The target was a bacterial antibiotic biosynthesis monooxygenase.

Target sequence: MVARVWHGWTTLANADAYERLLREEVFPEIAAKGVAGYRGIYLLRRPPGTAEVEFVTVMWFDTWDAVRQFAGEDYERAYVPPKAQALLARYDTRSQHYEVRERLAY

Starting minibinder sequence: SEDEELKNYVRFFAESHGFPKRVEKFAFKYLRKNFDKMNDKEMDKLIKKAKKMIKDLSKKERKRAKKGLRILKKFFKKFKKRILEQRRRRAQQ

Co-folded model of the target and the binder:
Amino acid sequence: MVARVWHGWTTLANADAYERLLREEVFPEIAAKGVAGYRGIYLLRRPPGTAEVEFVTVMWFDTWDAVRQFAGEDYERAYVPPKAQALLARYDTRSQHYEVRERLAY
Amino acid sequence: SEDEELKNYVRFFAESHGFPKRVEKFAFKYLRKNFDKMNDKEMDKLIKKAKKMIKDLSKKERKRAKKGLRILKKFFKKFKKRILEQRRRRAQQ
Repeated sequence: MVARVWHGWTTLANADAYERLLREEVFPEIAAKGVAGYRGIYLLRRPPGTAEVEFVTVMWFDTWDAVRQFAGEDYERAYVPPKAQALLARYDTRSQHYEVRERLAY
Repeated sequence: SEDEELKNYVRFFAESHGFPKRVEKFAFKYLRKNFDKMNDKEMDKLIKKAKKMIKDLSKKERKRAKKGLRILKKFFKKFKKRILEQRRRRAQQ
């Protein structure tokens, strides 16, 4: 299993609109790609305490082949649609990838 | 498999927009049974039936679920196109 991690930051004013864009457009479009071995996504939002709001996405894939099917051969290149770019103050241009070594459920 | 991809597609909207399990199962079975003929008219029929299944939810929960059904419909053409492309590629191998 492979985790694909990405970070993005909005202004306080844009945070809710960005989260709505992700939920209503970006995540559905990813799901509609039908990538075999794509397992889902977590959206993390850091509690406020700064002028910016930090978001993290963690995508789960069964294999490196599934990651390449999703992202192409230069798989670290982040996919950030124009509508998302308009709401983000800054973001990762490259996503970090990790092999899952252990997963425990309680 | 095609069934697992369709199941995952429907599950995404159920988790993201609060479909009861009965609605999720209904939507999956309806889409699986009617996959090749699915269009906007058939999707509207699915949504009409699903709306009847959520009348017991609160007003807030119904609003959320209705939005999820609309978004599921919006992206289904793209999902179906992708699945048909996968079928075509397998037939060429």

All structures and outcomes described here were predicted by computation, and none was measured.

## Candidate 1: position 17

The first candidate had threonine in place of the binder's His17, a helix 1 residue that grazed the target's Arg23. It ranked lower than the starting design, which was retained. The variant could not be placed reliably on the target, so no contacts explained the drop.

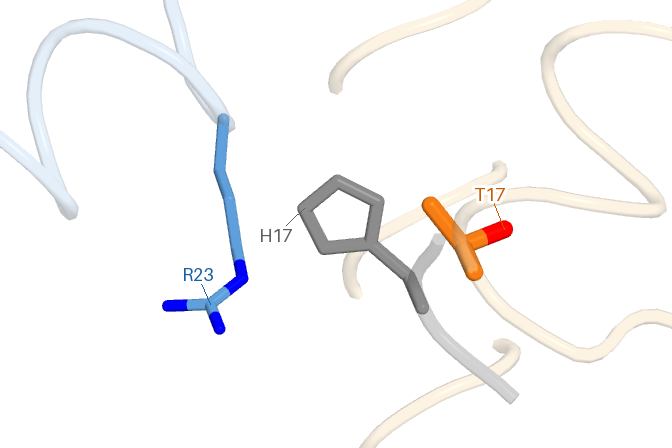
Threonine (orange) in place of His17 (gray), near the target's Arg23 (blue). In every panel, a dashed line is a polar contact in that particular model; the text goes by what most predictions agree on, which may be fewer bonds.

## Candidate 2: position 9

Phenylalanine replaced Tyr9, which lay in binder helix 1 against the target's Ala31 and Ala32. The ranking was about the same, and tyrosine stayed. Phenylalanine touched both alanines too, suggesting that the hydroxyl added little.

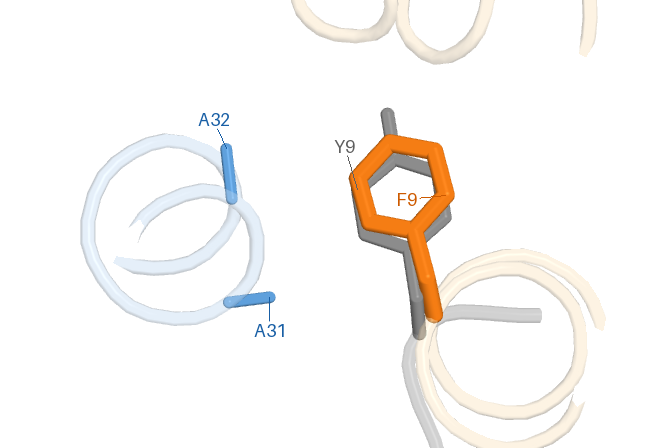
Phenylalanine in place of Tyr9, with the target's Ala31 and Ala32.

## Candidate 3: position 82

In binder helix 4, threonine replaced Arg82, which rested against the target's Lys33 and hydrogen-bonded to its backbone. This candidate ranked higher and became the best design so far. Threonine still touched Lys33 but made no hydrogen bond, and the binder's Lys78 now lay near that lysine. Removing arginine's positive charge may have eased repulsion, although the approach of Lys78 left that reading uncertain.

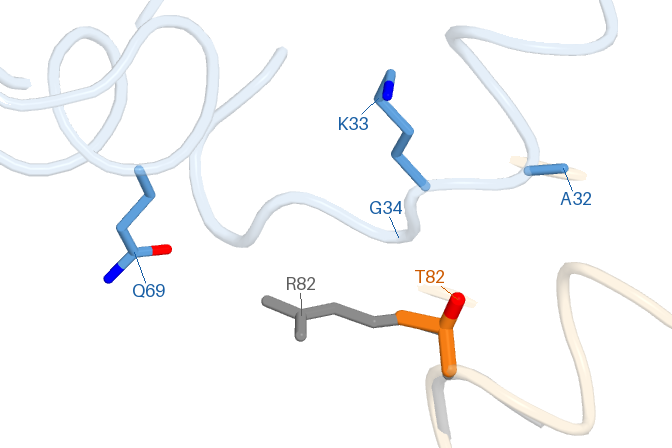
Threonine in place of Arg82, with the target's Ala32, Lys33 and Gly34.

## Candidate 4: position 71

Ile71 of binder helix 4, which contacted the target's Glu24 and Pro28, was changed to phenylalanine. The result ranked far lower and was set aside. The ring touched only Glu24, while the binder's Phe75 and Lys78 lost their packing with the target's Glu25 and Glu29, respectively. Phenylalanine was probably too bulky to let the helix sit closely.

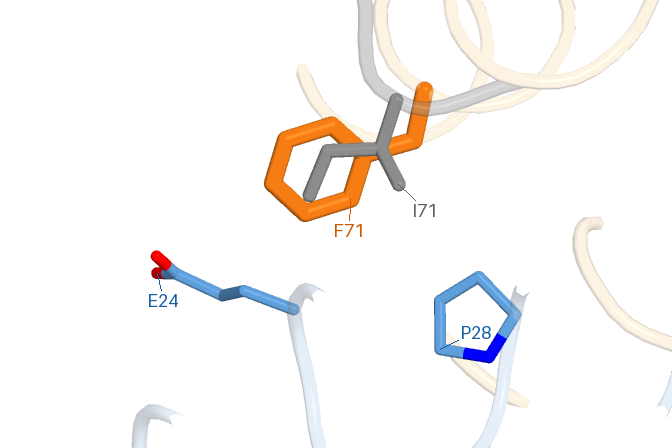
Phenylalanine in place of Ile71, with the target's Glu24 and Pro28.

## Candidate 5: position 12

This candidate had tryptophan in place of Phe12, a helix 1 residue nestled against the target's Phe27, Pro28 and Ala31. It ranked far lower than the best design so far. No dependable binding arrangement emerged, perhaps because this nonpolar patch suited the shape of a single ring.

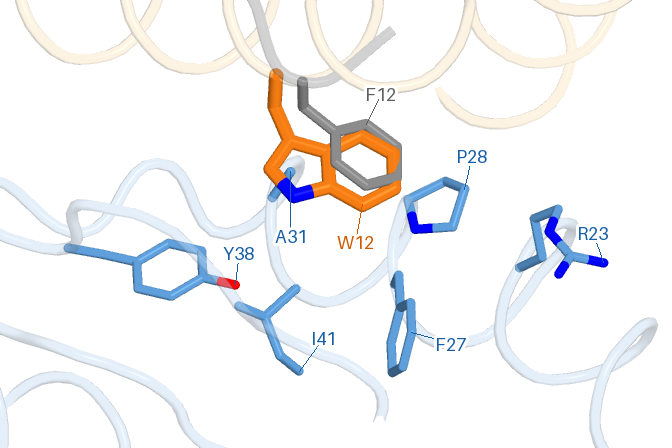
Tryptophan in place of Phe12, with the target's Phe27, Pro28 and Ala31.

## Candidate 6: position 75

Methionine replaced Phe75 of helix 4, whose ring covered the target's Glu25, Pro28 and Glu29. The candidate ranked lower, so phenylalanine remained. Methionine reached Pro28 and Glu29 but not Glu25. A flexible chain may have matched the surface around the proline less well than a flat ring.

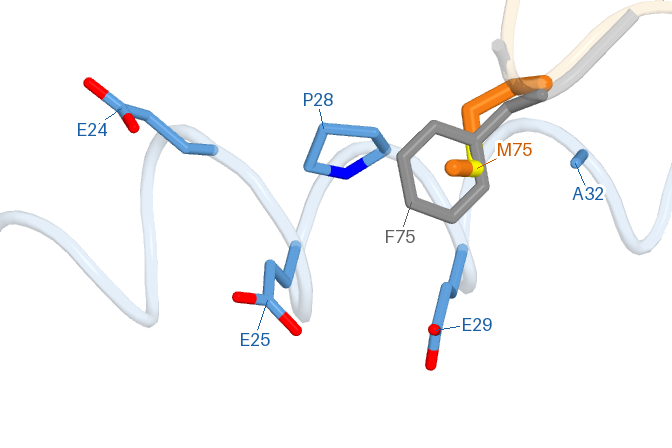
Methionine in place of Phe75, with the target's Glu25, Pro28 and Glu29.

## Candidate 7: position 12

Arginine was tried in place of Phe12, the binder's contact with the target's Phe27, Pro28 and Ala31. This variant ranked far lower and was dropped. Its position on the target was uncertain; a charged side chain presumably suited the nonpolar patch poorly.

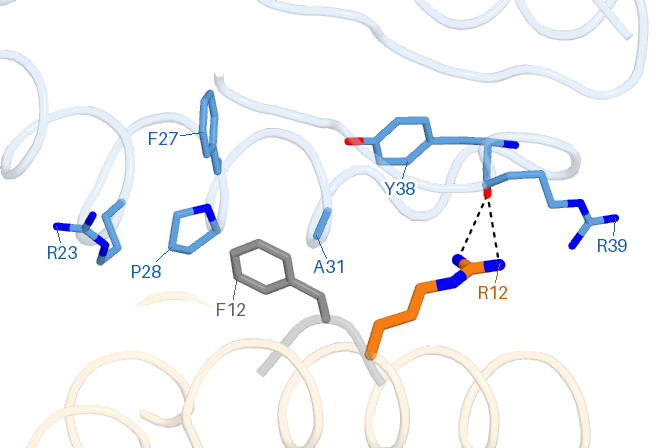
Arginine in place of Phe12, with the target's Phe27, Pro28 and Ala31.

## Candidate 8: position 86

Gln86 in helix 4, which hydrogen-bonded to the backbone of the target's Gly34, became asparagine. The candidate ranked roughly level with the best design so far and was not adopted. The shorter side chain made no lasting contact, implying that the hydrogen bond counted for little.

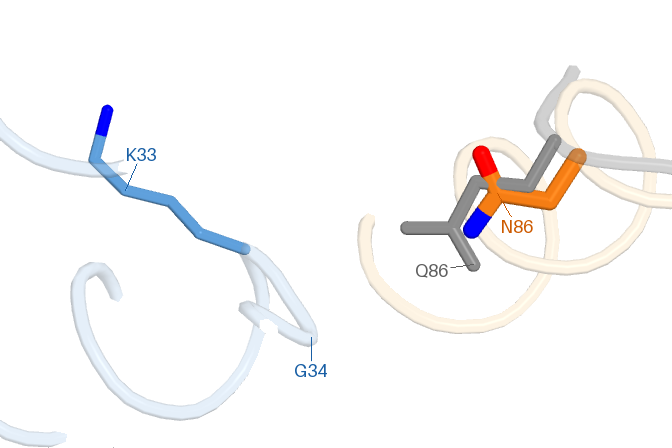
Asparagine in place of Gln86, with the target's Lys33 and Gly34.

## Candidate 9: position 17

Phenylalanine took the place of His17, which only brushed the target's Arg23. The design ranked higher, and Phe17 was carried forward alongside Thr82. Contact with Arg23 remained marginal and did not account for the gain. A large nonpolar ring may have steadied the binder's fold or the edge of the interface.

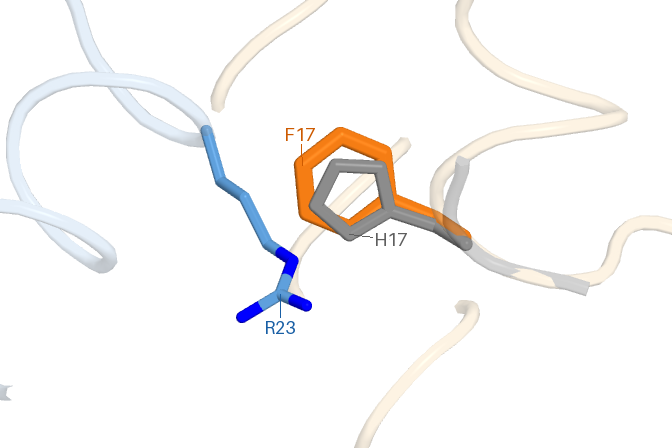
Phenylalanine in place of His17, with the target's Arg23.

## Candidate 10: position 13

The mutation was tyrosine in place of Phe13, a helix 1 residue resting on the target's Pro28. The candidate ranked far lower and was discarded. Tyrosine still touched Pro28, but the binder's Glu4 lost a salt bridge to the target's Arg39, and its neighbor Glu5 parted from the target's Gly34. The hydroxyl may have been hard to bury, nudging helix 1 out of position.

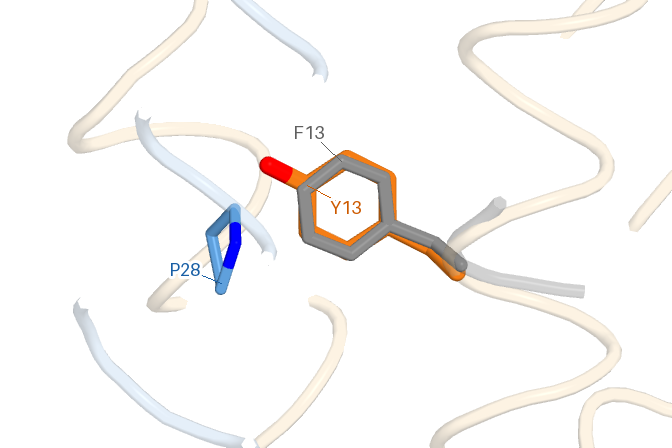
Tyrosine in place of Phe13, with the target's Pro28.

## Candidate 11: position 82

Asparagine replaced Thr82, which by now made only glancing contact with the target's Ala32 and Lys33. Ranking higher, this candidate became the best design so far, with Phe17 retained. Asn82 lay against Lys33 and hydrogen-bonded to the backbone of Ala32. Its short, neutral amide probably engaged the end of the target helix without bringing a positive charge to the lysine.

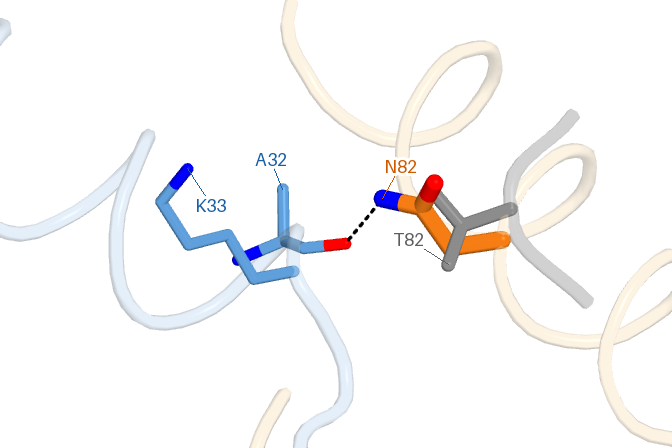
Asparagine in place of Thr82, with the target's Ala32 and Lys33.

## Candidate 12: position 79

In helix 4, tryptophan replaced Phe79, which sat against the target's Ala32 and Gly34. The variant ranked far lower and was not kept. The binder shifted, and tryptophan hardly reached either residue. Binder residues Glu5, Tyr9 and Phe75 also lost contact with the target's Gly34, Ala32 and Glu25, respectively, suggesting that the larger ring did not fit.

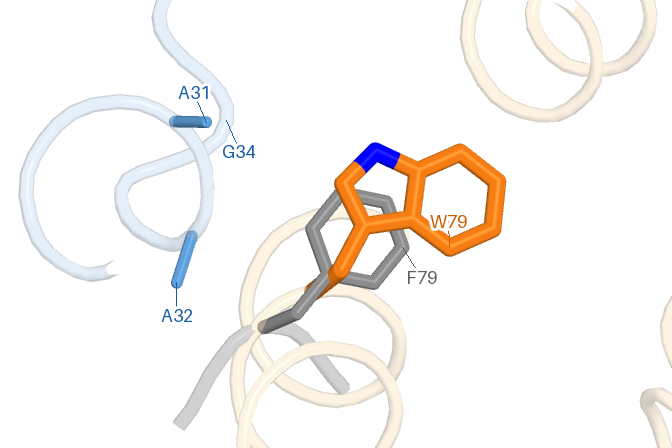
Tryptophan in place of Phe79, with the target's Ala31, Ala32 and Gly34.

## Candidate 13: position 12

Arginine again replaced Phe12, now in a binder carrying Phe17 and Asn82, where the ring still met the target's Phe27, Pro28 and Ala31. The candidate ranked lower, and Phe12 stayed. Arginine touched the target's Ala31 and Tyr38, and giving up Phe27 and Pro28 was the likely cost.

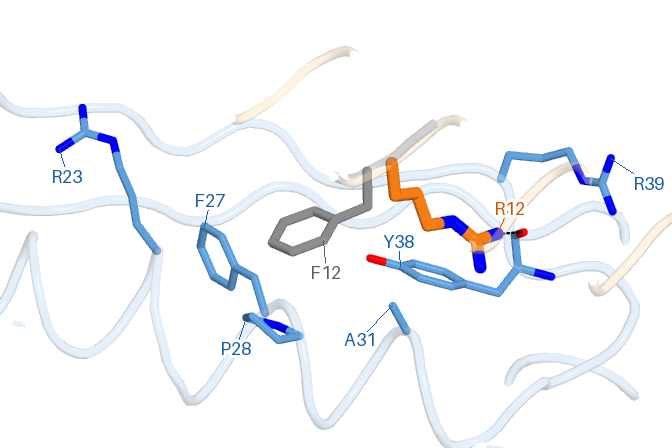
Arginine in place of Phe12, with the target's Phe27, Pro28, Ala31 and Tyr38.

## Candidate 14: position 79

Aspartate was put in place of Phe79, which packed against the target's Ala32 and Gly34. Compared with the best design so far, it ranked far lower. No reliable complex was predicted. A small, charged residue probably could not reproduce the ring's packing, and neither target residue offered an opposite charge.

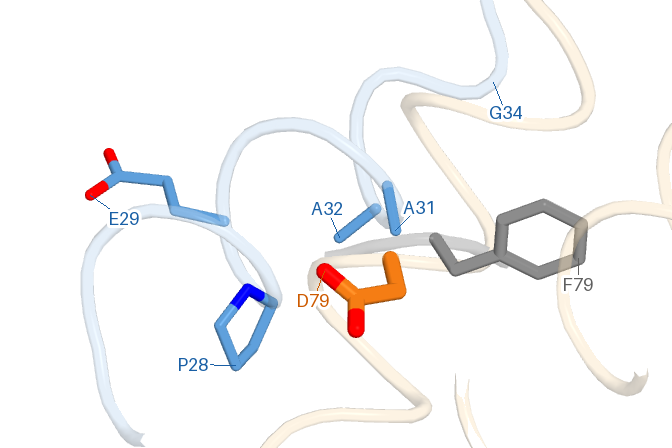
Aspartate in place of Phe79, overlaid on the earlier design's pose, with the target's Ala32 and Gly34.

## Candidate 15: position 17

This candidate had arginine in place of Phe17, which at this stage leaned on the target's Glu24. It ranked far lower, leaving Phe17 in place. Arginine lay against the target's Arg23 and hydrogen-bonded to its backbone, while the binder's Glu5 lost the target's Gly34. Repulsion between the arginines, together with loss of the ring, likely outweighed the new bond.

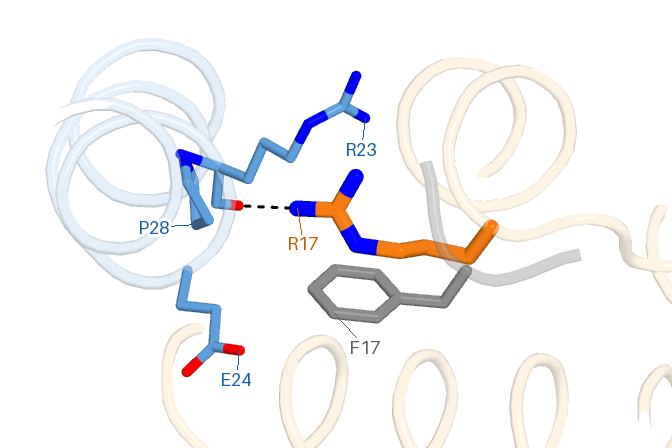
Arginine in place of Phe17, with the target's Arg23, Glu24 and Pro28.

## Candidate 16: position 75

Tyrosine replaced Phe75, which now spanned the target's Glu25, Pro28, Glu29 and Ala32. The ranking was essentially unchanged, and phenylalanine was kept. Like methionine earlier, tyrosine touched only Pro28 and Glu29, so an aromatic ring seemed to matter more than the contact with Glu25.

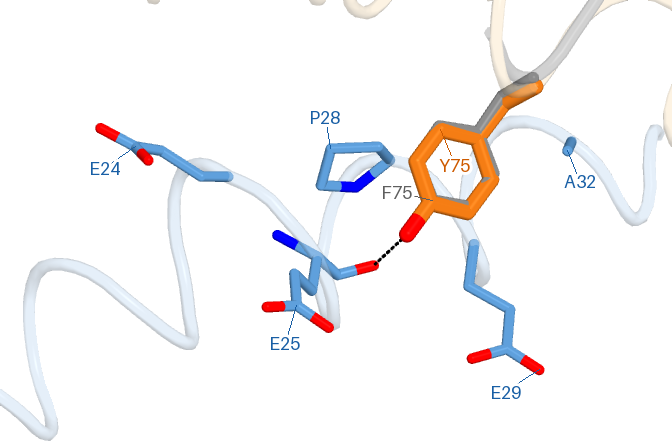
Tyrosine in place of Phe75, with the target's Glu25, Pro28, Glu29 and Ala32.

## Final design and target preferences

The overall best was candidate 11, with phenylalanine in place of His17 and asparagine in place of Arg82. It ranked far higher than the start, and its interface was predicted with confidence.

Final sequence: SEDEELKNYVRFFAESFGFPKRVEKFAFKYLRKNFDKMNDKEMDKLIKKAKKMIKDLSKKERKRAKKGLRILKKFFKKFKKNILEQRRRRAQQ

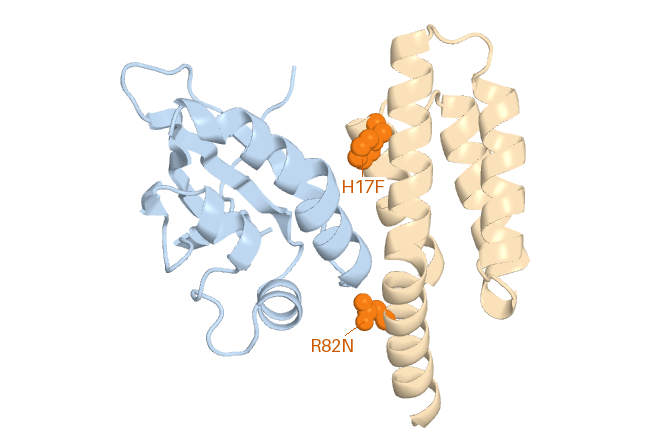
The final complex, with the target pale blue, the binder pale orange and the changed side chains, Phe17 and Asn82, as orange spheres.

The predictions favored closely fitted nonpolar side chains from binder helices 1 and 4 around the target's Phe27, Pro28, Ala31 and Ala32. Phenylalanine was preferred at binder positions 12, 13, 17 and 79, and isoleucine at 71, while either phenylalanine or tyrosine served at 9 and 75. Position 82 did best with a short, neutral residue that could hydrogen-bond to the target's backbone, whereas the bond from position 86 appeared dispensable. The binder's Glu4, Lys67 and Lys78 formed salt bridges with the target's Arg39, Glu24 and Glu29, respectively, but were never varied.

The predictions disfavored extra bulk at binder positions 12, 71 and 79, a hydroxyl on the ring at 13, and loss of the ring at 17 or 75. They also went against arginine at 12, aspartate at 79, and arginine beside the target's Arg23 or Lys33.